A binder for this site on the phage head-tail adapter protein has a mixed chemical problem to solve. The strands display hydrophobic side chains, but acidic residues and polar backbone lie among them, and covering a polar group costs energy unless something replaces its hydrogen bonds to water.

Target sequence: MALKAYRETLNDGFLQYGYKKTERSEEGKRIGEKFHEEGKLAYKVMSLRDSDYKVVGVLTTGLDVKVKTLYPPSFRKINKNKLKVLIDGIEYDVIKADHDSNKQYLFFYLQQAVKSRE

Starting nanobody: QVQLQESGGGLVQAGGSLRLSCAASGSTFSDYSMGWYRQAPGKQRELVAVISDGEPMYADSVKGRFTISRDNAKNTVYLQMDSLRPEDTAVYYCNAKSRYNLLESYWGQGTQVTVSS

Co-folded model of the target and the binder:
Amino acid sequence: MALKAYRETLNDGFLQYGYKKTERSEEGKRIGEKFHEEGKLAYKVMSLRDSDYKVVGVLTTGLDVKVKTLYPPSFRKINKNKLKVLIDGIEYDVIKADHDSNKQYLFFYLQQAVKSRE
Amino acid sequence: QVQLQESGGGLVQAGGSLRLSCAASGSTFSDYSMGWYRQAPGKQRELVAVISDGEPMYADSVKGRFTISRDNAKNTVYLQMDSLRPEDTAVYYCNAKSRYNLLESYWGQGTQVTVSS
């Protein structure tokens, strides 16, 4: 919808969500994995609060970032098992995908799958 | 610290084209996702396009008309704007966001684009 974005400014970038799928040669031999996109969403980076660590605390010790997006209706049927998010070429595991009560917004709790060396 | 300088703005008639440039200095350019934002009078700043080391991504309002590209050798990002409309009138800002710390970002001063009917 052309006008929906002005209601909430989700301006920090675009993410892709999807899955890693086995890539095979023409002979059927496993040669690697490739990210298969299910969708793209504009996002806003959220400040991490102590309550966010409680939400994910028994699931992981490594919450790296929380992002807010619009909730796409197709997400209702997404299999969240092994869901991945790609931001700027960096792959994140989705620790939790949560939403507000009205399913207006989707929240991804993310941990970087392979941490960069800085 | 990253410093960004936009150029290429101006006045153009509807249906015309402009190419914006943003020169970056101060840091390793490849560590940053580059983007263009715009802010029309009385409106919130909105994301237009972003490019990192993958496929560029665009706001729906500009898809098919605008093209973002980058030249890592020149530390420069471009926005080619075709089929311009009066609604594209805004100050256009270049943005550099760290790929490794999504809270670290830098902004240019902006360049005015005005599209007359």
């Amino acid at each position: 919808m052309a006008l929906k974005a002005y209601r909430e400014t989700l301006n920090d970038g675009f993410l892709q969500y999807g899955y890693k799928k086995t890539e095979r040669s023409e002979e059927g031999k496993r040669i690697g994995e490739k990210f298969h996109e299910e969708g793209k969403l504009a996002y806003k980076v959220m400040s991490l609060r102590d309550s966010d660590y409680k939400v994910v605390g028994v699931l992981t010790t490594g919450l790296d970032v929380k992002v807010k997006t619009l909730y796409p209706p197709s997400f209702r049927k997404i299999n969240k098992n092994k869901l991945k998010v790609l931001i700027d070429g960096i792959e994140y595991d989705v620790i939790k995908a949560d939403h507000d009560s009205n399913k207006q917004y989707l929240f991804f709790y993310l941990q970087q799958a392979v941490k960069s060396r800085e | 610290q990253v410093q960004l300088q936009e150029s290429g703005g101006g006045l153009v008639q509807a249906g015309g084209s402009l190419r914006l440039s943003c020169a970056a200095s101060g840091s390793t350019f490849s560590d940053y996702s580059m983007g263009w934002y715009r802010q029309a009078p009385g409106k919130q700043r909105e994301l237009v396009a972003v490019i990192s080391d993958g496929e560029p991504m665009y706001a729906d309002s500009v898809k098919g008309r605008f093209t973002i590209s980058r030249d890592n050798a020149k530390n420069t990002v471009y926005l080619q704007m075709d089929s311009l409309r009066p609604e594209d009138t805004a100050v256009y800002y270049c943005n550099a966001k760290s790929r490794y710390n999504l809270l670290e970002s830098y902004w240019g001063q902006g360049t005015q684009v005005t599209v007359s009917s």

Numbering is sequential along each chain and follows no antibody scheme. All structures and binding outcomes here are computational estimates, and none has been measured.

At the start, the nanobody's framework meets target T9, N11, G13 and F14, while all three CDRs converge on target D88. Each design is made from the best one so far, the incumbent, and compared with it.

The first change is S33N in CDR1, where the serine hydrogen-bonds to target D88 and rests against it. Predicted affinity falls sharply. The model finds no reliable placement for the nanobody, perhaps because the longer amide cannot reproduce the hydroxyl's geometry.

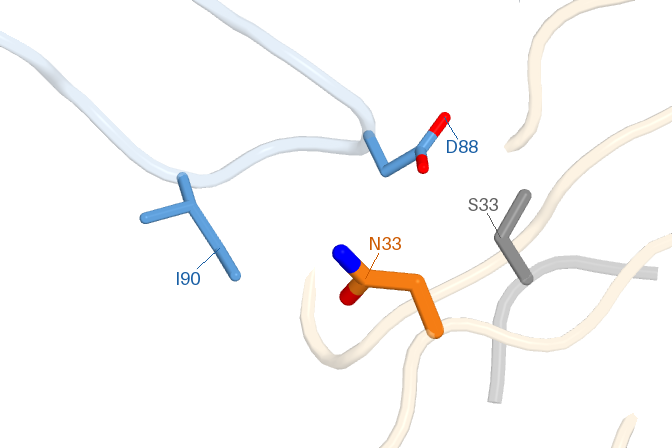
S33N beside target D88 and I90, with the old side chain gray, the new one orange and target residues blue. In every panel, a dashed line is a polar contact in that particular model; the text follows the consensus of the predictions, so the two can differ.

Next come S33V, S52T, Y100F and L103A together. Both serines contact target D88, while in CDR3, Y100 lies on target I90 and L103 grazes V45. The calculation strongly disfavors the set. No trustworthy complex emerges, and although two branched residues might crowd D88, the blame cannot be assigned.

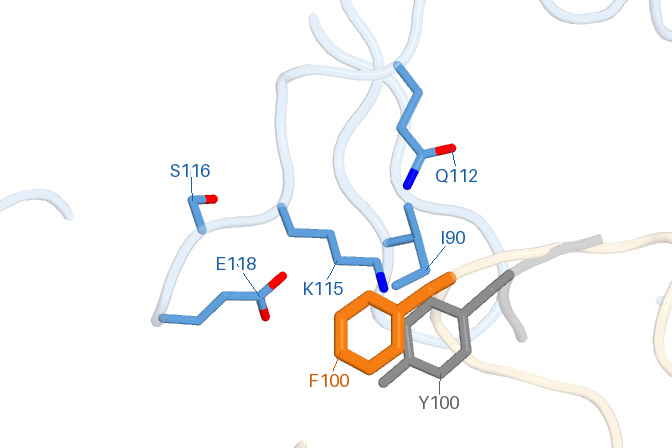
Y100F near target I90, Q112 and S116.

S33T alone keeps a hydroxyl at the position that bonds to target D88. This design is less likely to bind, by the model. Its placement is uncertain, which suggests that a hydroxyl is not enough when an added methyl restricts its orientation.

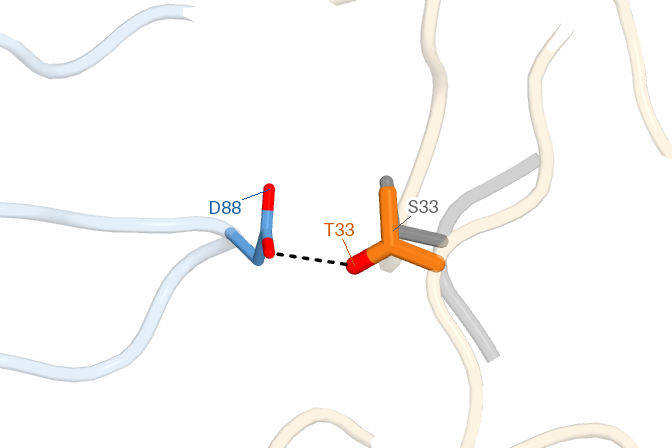
S33T next to target D88.

Another design combines S33N with K97H, Y100R and L102W. The old residues contact, respectively, target D88, the D12 backbone, I90, and the V65/I87 pair. Predicted affinity is much lower, with no dependable pose. S33N is already costly alone, so this says little about the CDR3 changes.

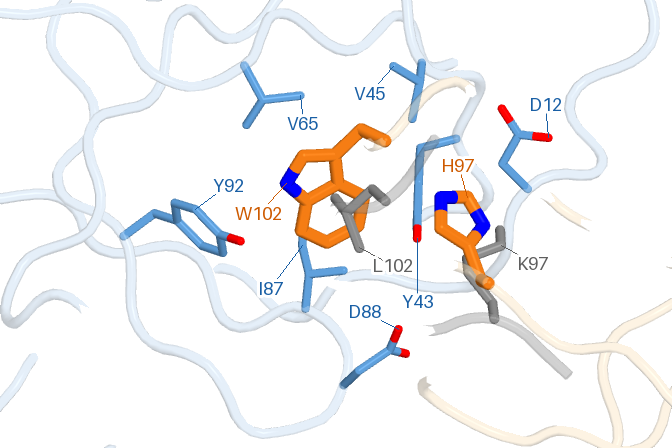
L102W and K97H among target D12, V65, I87 and D88.

S52G removes the CDR2 side chain that leans on target D88. Predicted affinity is essentially unchanged, and the incumbent stays. The glycine backbone now hydrogen-bonds to D88, but binder K97 loses its bond to the target D12 backbone, so gain and loss may cancel.

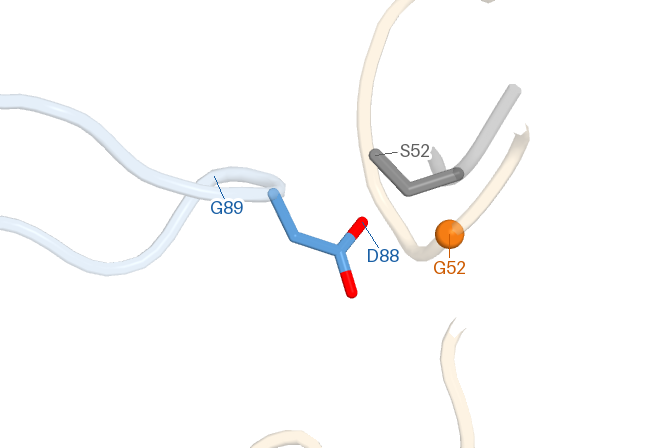
S52G by target D88 and G89.

S33V replaces the hydroxyl that bonds to target D88 with a branched hydrocarbon. It is predicted to weaken binding. There is no reliable interface to inspect, but valine plausibly leaves the carboxylate without a partner and offers nothing in return.

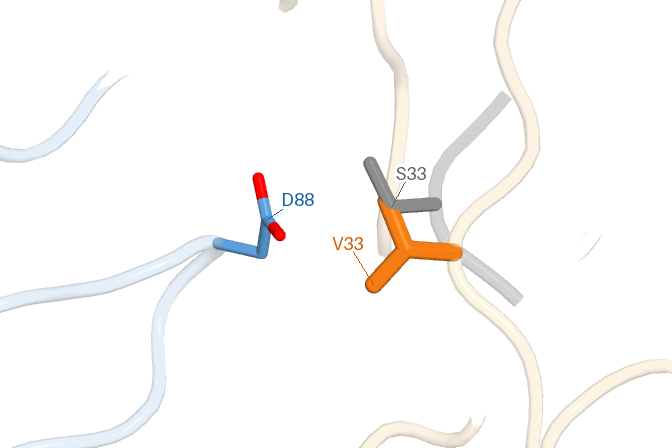
S33V alongside target D88.

S52A trims the other serine touching target D88 to a methyl. Predicted affinity rises, and this becomes the incumbent. Alanine still sits against D88, so the contacts do not explain the gain. It may fill a tight space without the cost of burying a hydroxyl.

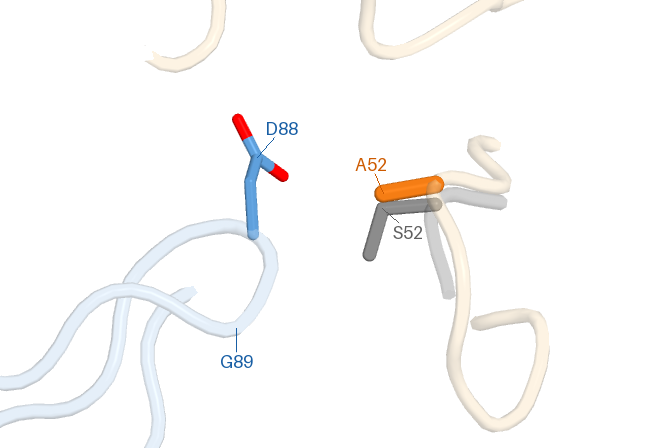
S52A with target D88 and G89.

On that background come A52T, D53W, Y100R and L103K. Binder A52 touches target D88, D53 skims D88 and G89, and Y100 and L103 cover target I90 and V45. Predicted affinity falls steeply, and the model cannot settle on a complex. Charges facing hydrophobic residues and added bulk in CDR2 are both possible causes.

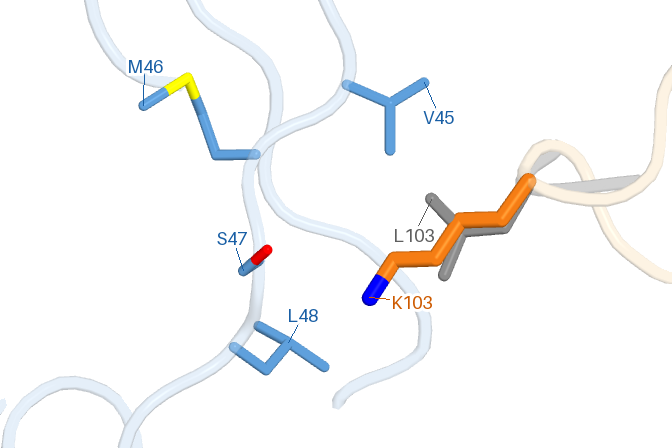
L103K near target V45, M46 and L48.

S33R puts a long, positive side chain in place of the serine bonded to target D88. The calculation strongly favors it, and it joins S52A in the incumbent. Arginine lies against D88 and hydrogen-bonds to the target D12 backbone. Reach probably separates it from asparagine, threonine and valine. Its charge may also suit these acidic surroundings, although no salt bridge is modelled.

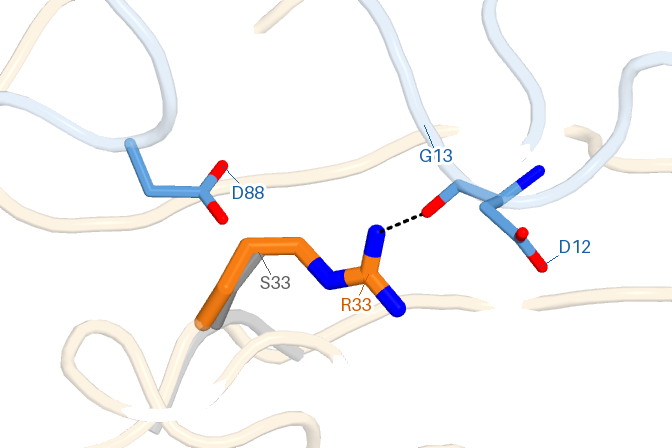
S33R with target D12, G13 and D88.

The next design carries R33H, M57Y, R99V and L102P. Binder R33 spans target D12 and D88, and M57 covers target F14, Q16 and K40. In CDR3, R99 bonds to the target D88 backbone and touches I90, while L102 meets target V45 and I87. By the model, binding is far less likely. No pose is credible, possibly because two hydrogen-bonding arginines disappear while proline constrains the loop.

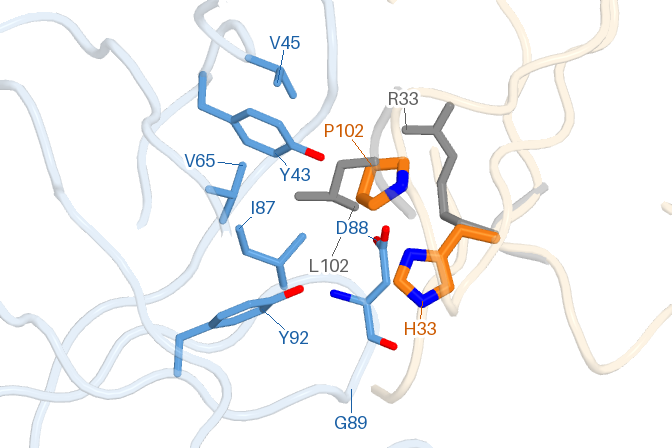
L102P and R33H, laid onto the earlier design's pose, near target V45, I87 and D88.

Y100F by itself removes the hydroxyl from a ring now touching target I90 and S116. Predicted affinity holds about level, so tyrosine stays. Phenylalanine keeps I90 and loses S116, suggesting that the hydroxyl contributes little.

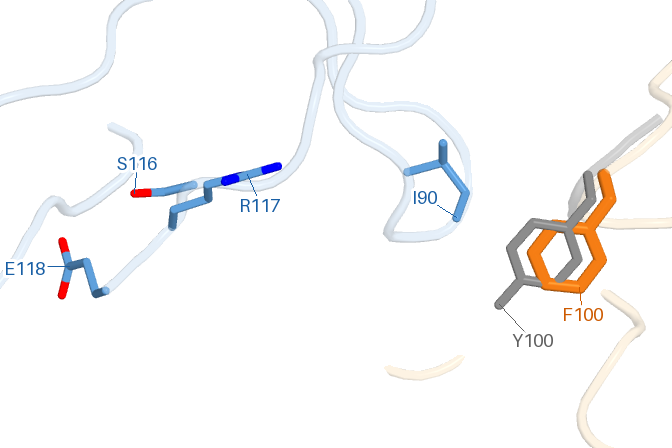
Y100F beside target I90, S116 and R117.

A52R, D53W, Y58Q and Y100L then alter the alanine against target D88, the light contacts with target D88/G89 and F14, and the ring on target I90 and S116. Together they are predicted to weaken binding greatly. The complex is too uncertain to interpret, though arginine and tryptophan could overfill the space beside the target's D88 loop.

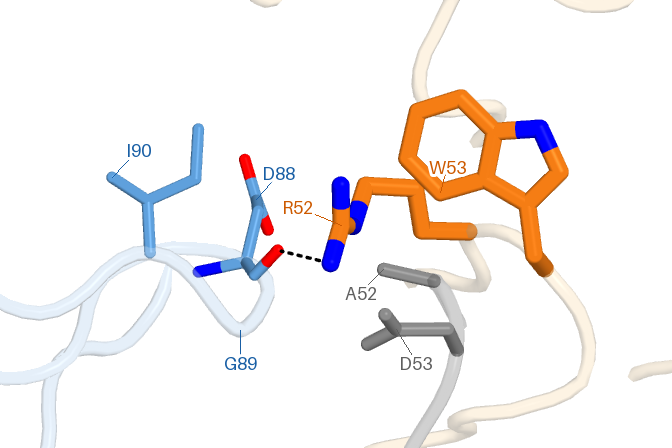
A52R and D53W at target D88, G89 and I90.

Y58M, S98N, L103Y and E104I arrive together. Binder Y58 only brushes target F14, L103 rests on target V45, and S98 and E104 have no consistent target partner. Predicted affinity is higher, and all four changes enter the incumbent.

The new Y103 lies against target V45, L48 and V65 and hydrogen-bonds to the backbones of M46 and K66. The other three positions remain peripheral. Elsewhere, binder L47 gains contact with target N11, and L102 lets go of target V45. Tyrosine seems the likeliest contributor, since its ring can cover hydrophobic side chains while its polar groups satisfy backbone, but no design isolates it.

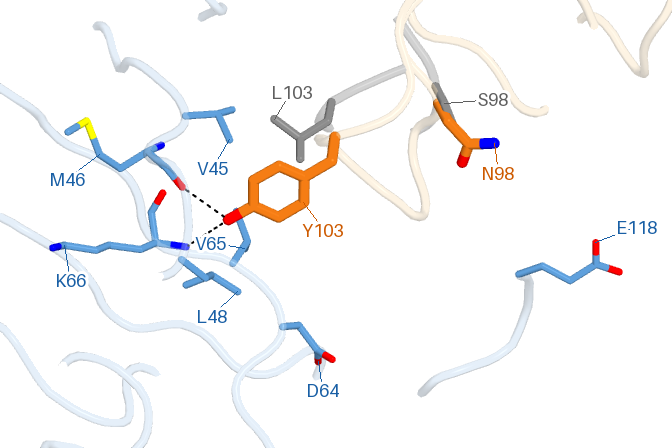
L103Y and S98N, with target V45, M46, L48, V65 and K66.

A52L enlarges the small side chain facing target D88. Predicted affinity falls a long way. Leucine still touches D88, but binder M57 loses target K40 and binder R99 loses target I90, as though the extra bulk wedges the surfaces apart.

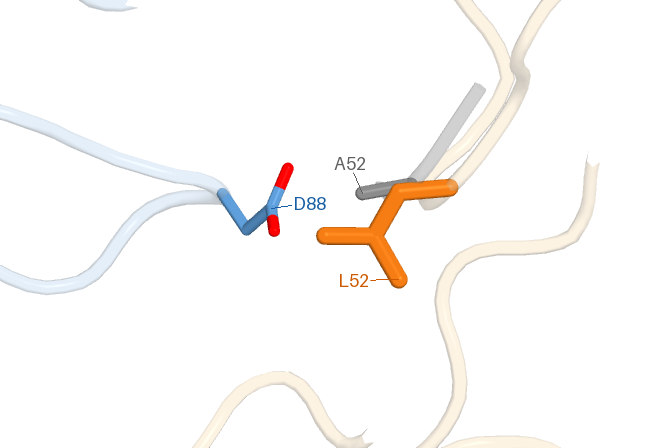
A52L next to target D88.

M57F places a ring where methionine covers target F14, Q16 and K40. The calculation shows no real preference, and methionine is retained. Phenylalanine touches the same residues, so either hydrophobic shape seems to serve.

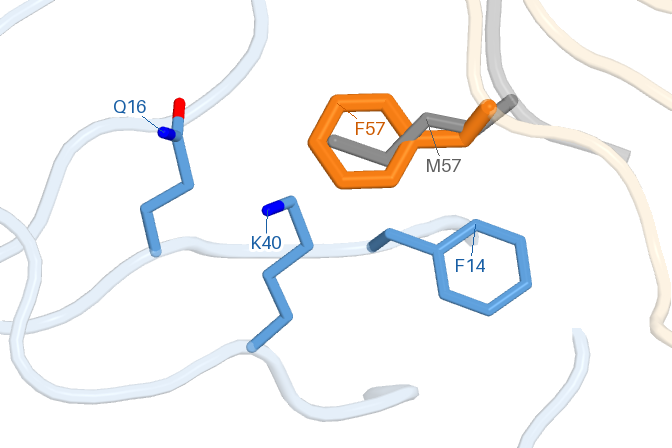
M57F with target F14, Q16 and K40.

R33H, M57F, N101H and Y103N make up another design. They replace the arginine between target D12 and D88, the methionine on target F14, an asparagine with no regular contact, and the tyrosine on the target's V45 patch. The combination is heavily disfavored by the calculation and gives no convincing pose. Since M57F alone is neutral, shortening binder R33 and Y103 is the more plausible cause.

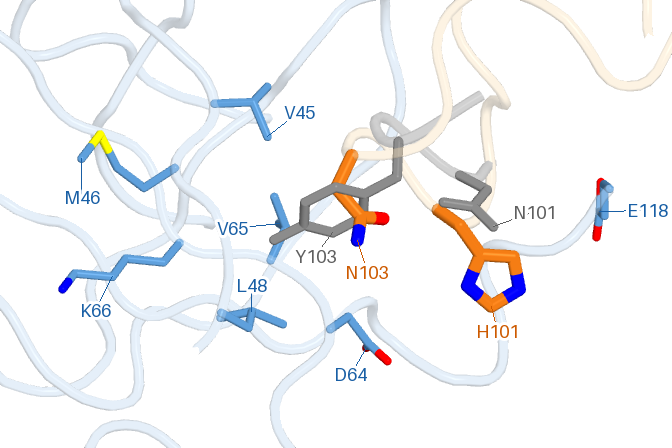
Y103N and N101H, with target V45, M46, L48 and K66.

D31E, R33K, L102I and Y103R change a CDR1 aspartate salt-bridged to target R117, the arginine bonded to target D12, the leucine on target V65 and I87, and that same tyrosine. Predicted affinity is far lower, and the nanobody's position is unresolved. Arginine may suit the hydrophobic patch poorly, and even the conservative swaps alter reach or branching, but their effects cannot be separated.

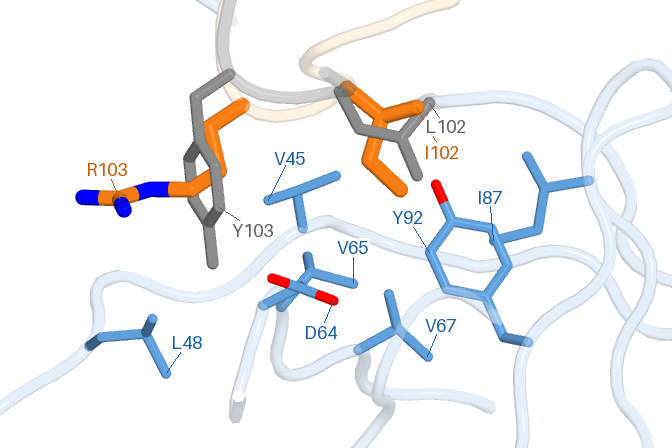
L102I and Y103R among target V45, L48, V65 and I87.

The best design overall carries S33R, S52A, Y58M, S98N, L103Y and E104I. Its interface is confidently modelled, and its predicted affinity is far higher than at the start.

Final sequence: QVQLQESGGGLVQAGGSLRLSCAASGSTFSDYRMGWYRQAPGKQRELVAVIADGEPMMADSVKGRFTISRDNAKNTVYLQMDSLRPEDTAVYYCNAKNRYNLYISYWGQGTQVTVSS

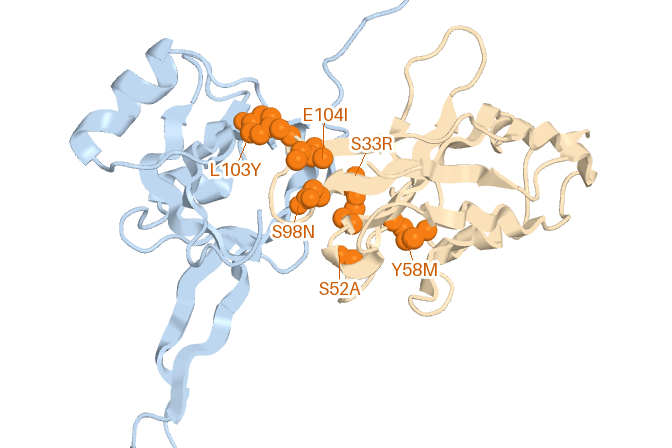
The final complex, with the target pale blue, the binder pale orange and side chains that differ from the start as orange spheres.

For this target, the predictions favor a long hydrogen-bond donor and a very small side chain around target D88. Arginine at binder position 33 reaches the target D12 backbone, and alanine at 52 fits beside D88. Both are supported by single changes. In CDR3, the favored arrangement has R99 on the target D88 backbone, a ring at 100 over target I90, leucine at 102 on target V65 and I87, and tyrosine at 103 making both hydrophobic and backbone contacts, though this evidence comes mostly from combined changes.

The model accepts methionine or phenylalanine at binder position 57, and tyrosine or phenylalanine at 100. Binder D31 pairs with target R117, and the unchanged framework holds the target from T9 to F14. The predictions argue most clearly against asparagine or short branched residues at 33 and bulk at 52, and more tentatively against charged side chains at 100 and 103.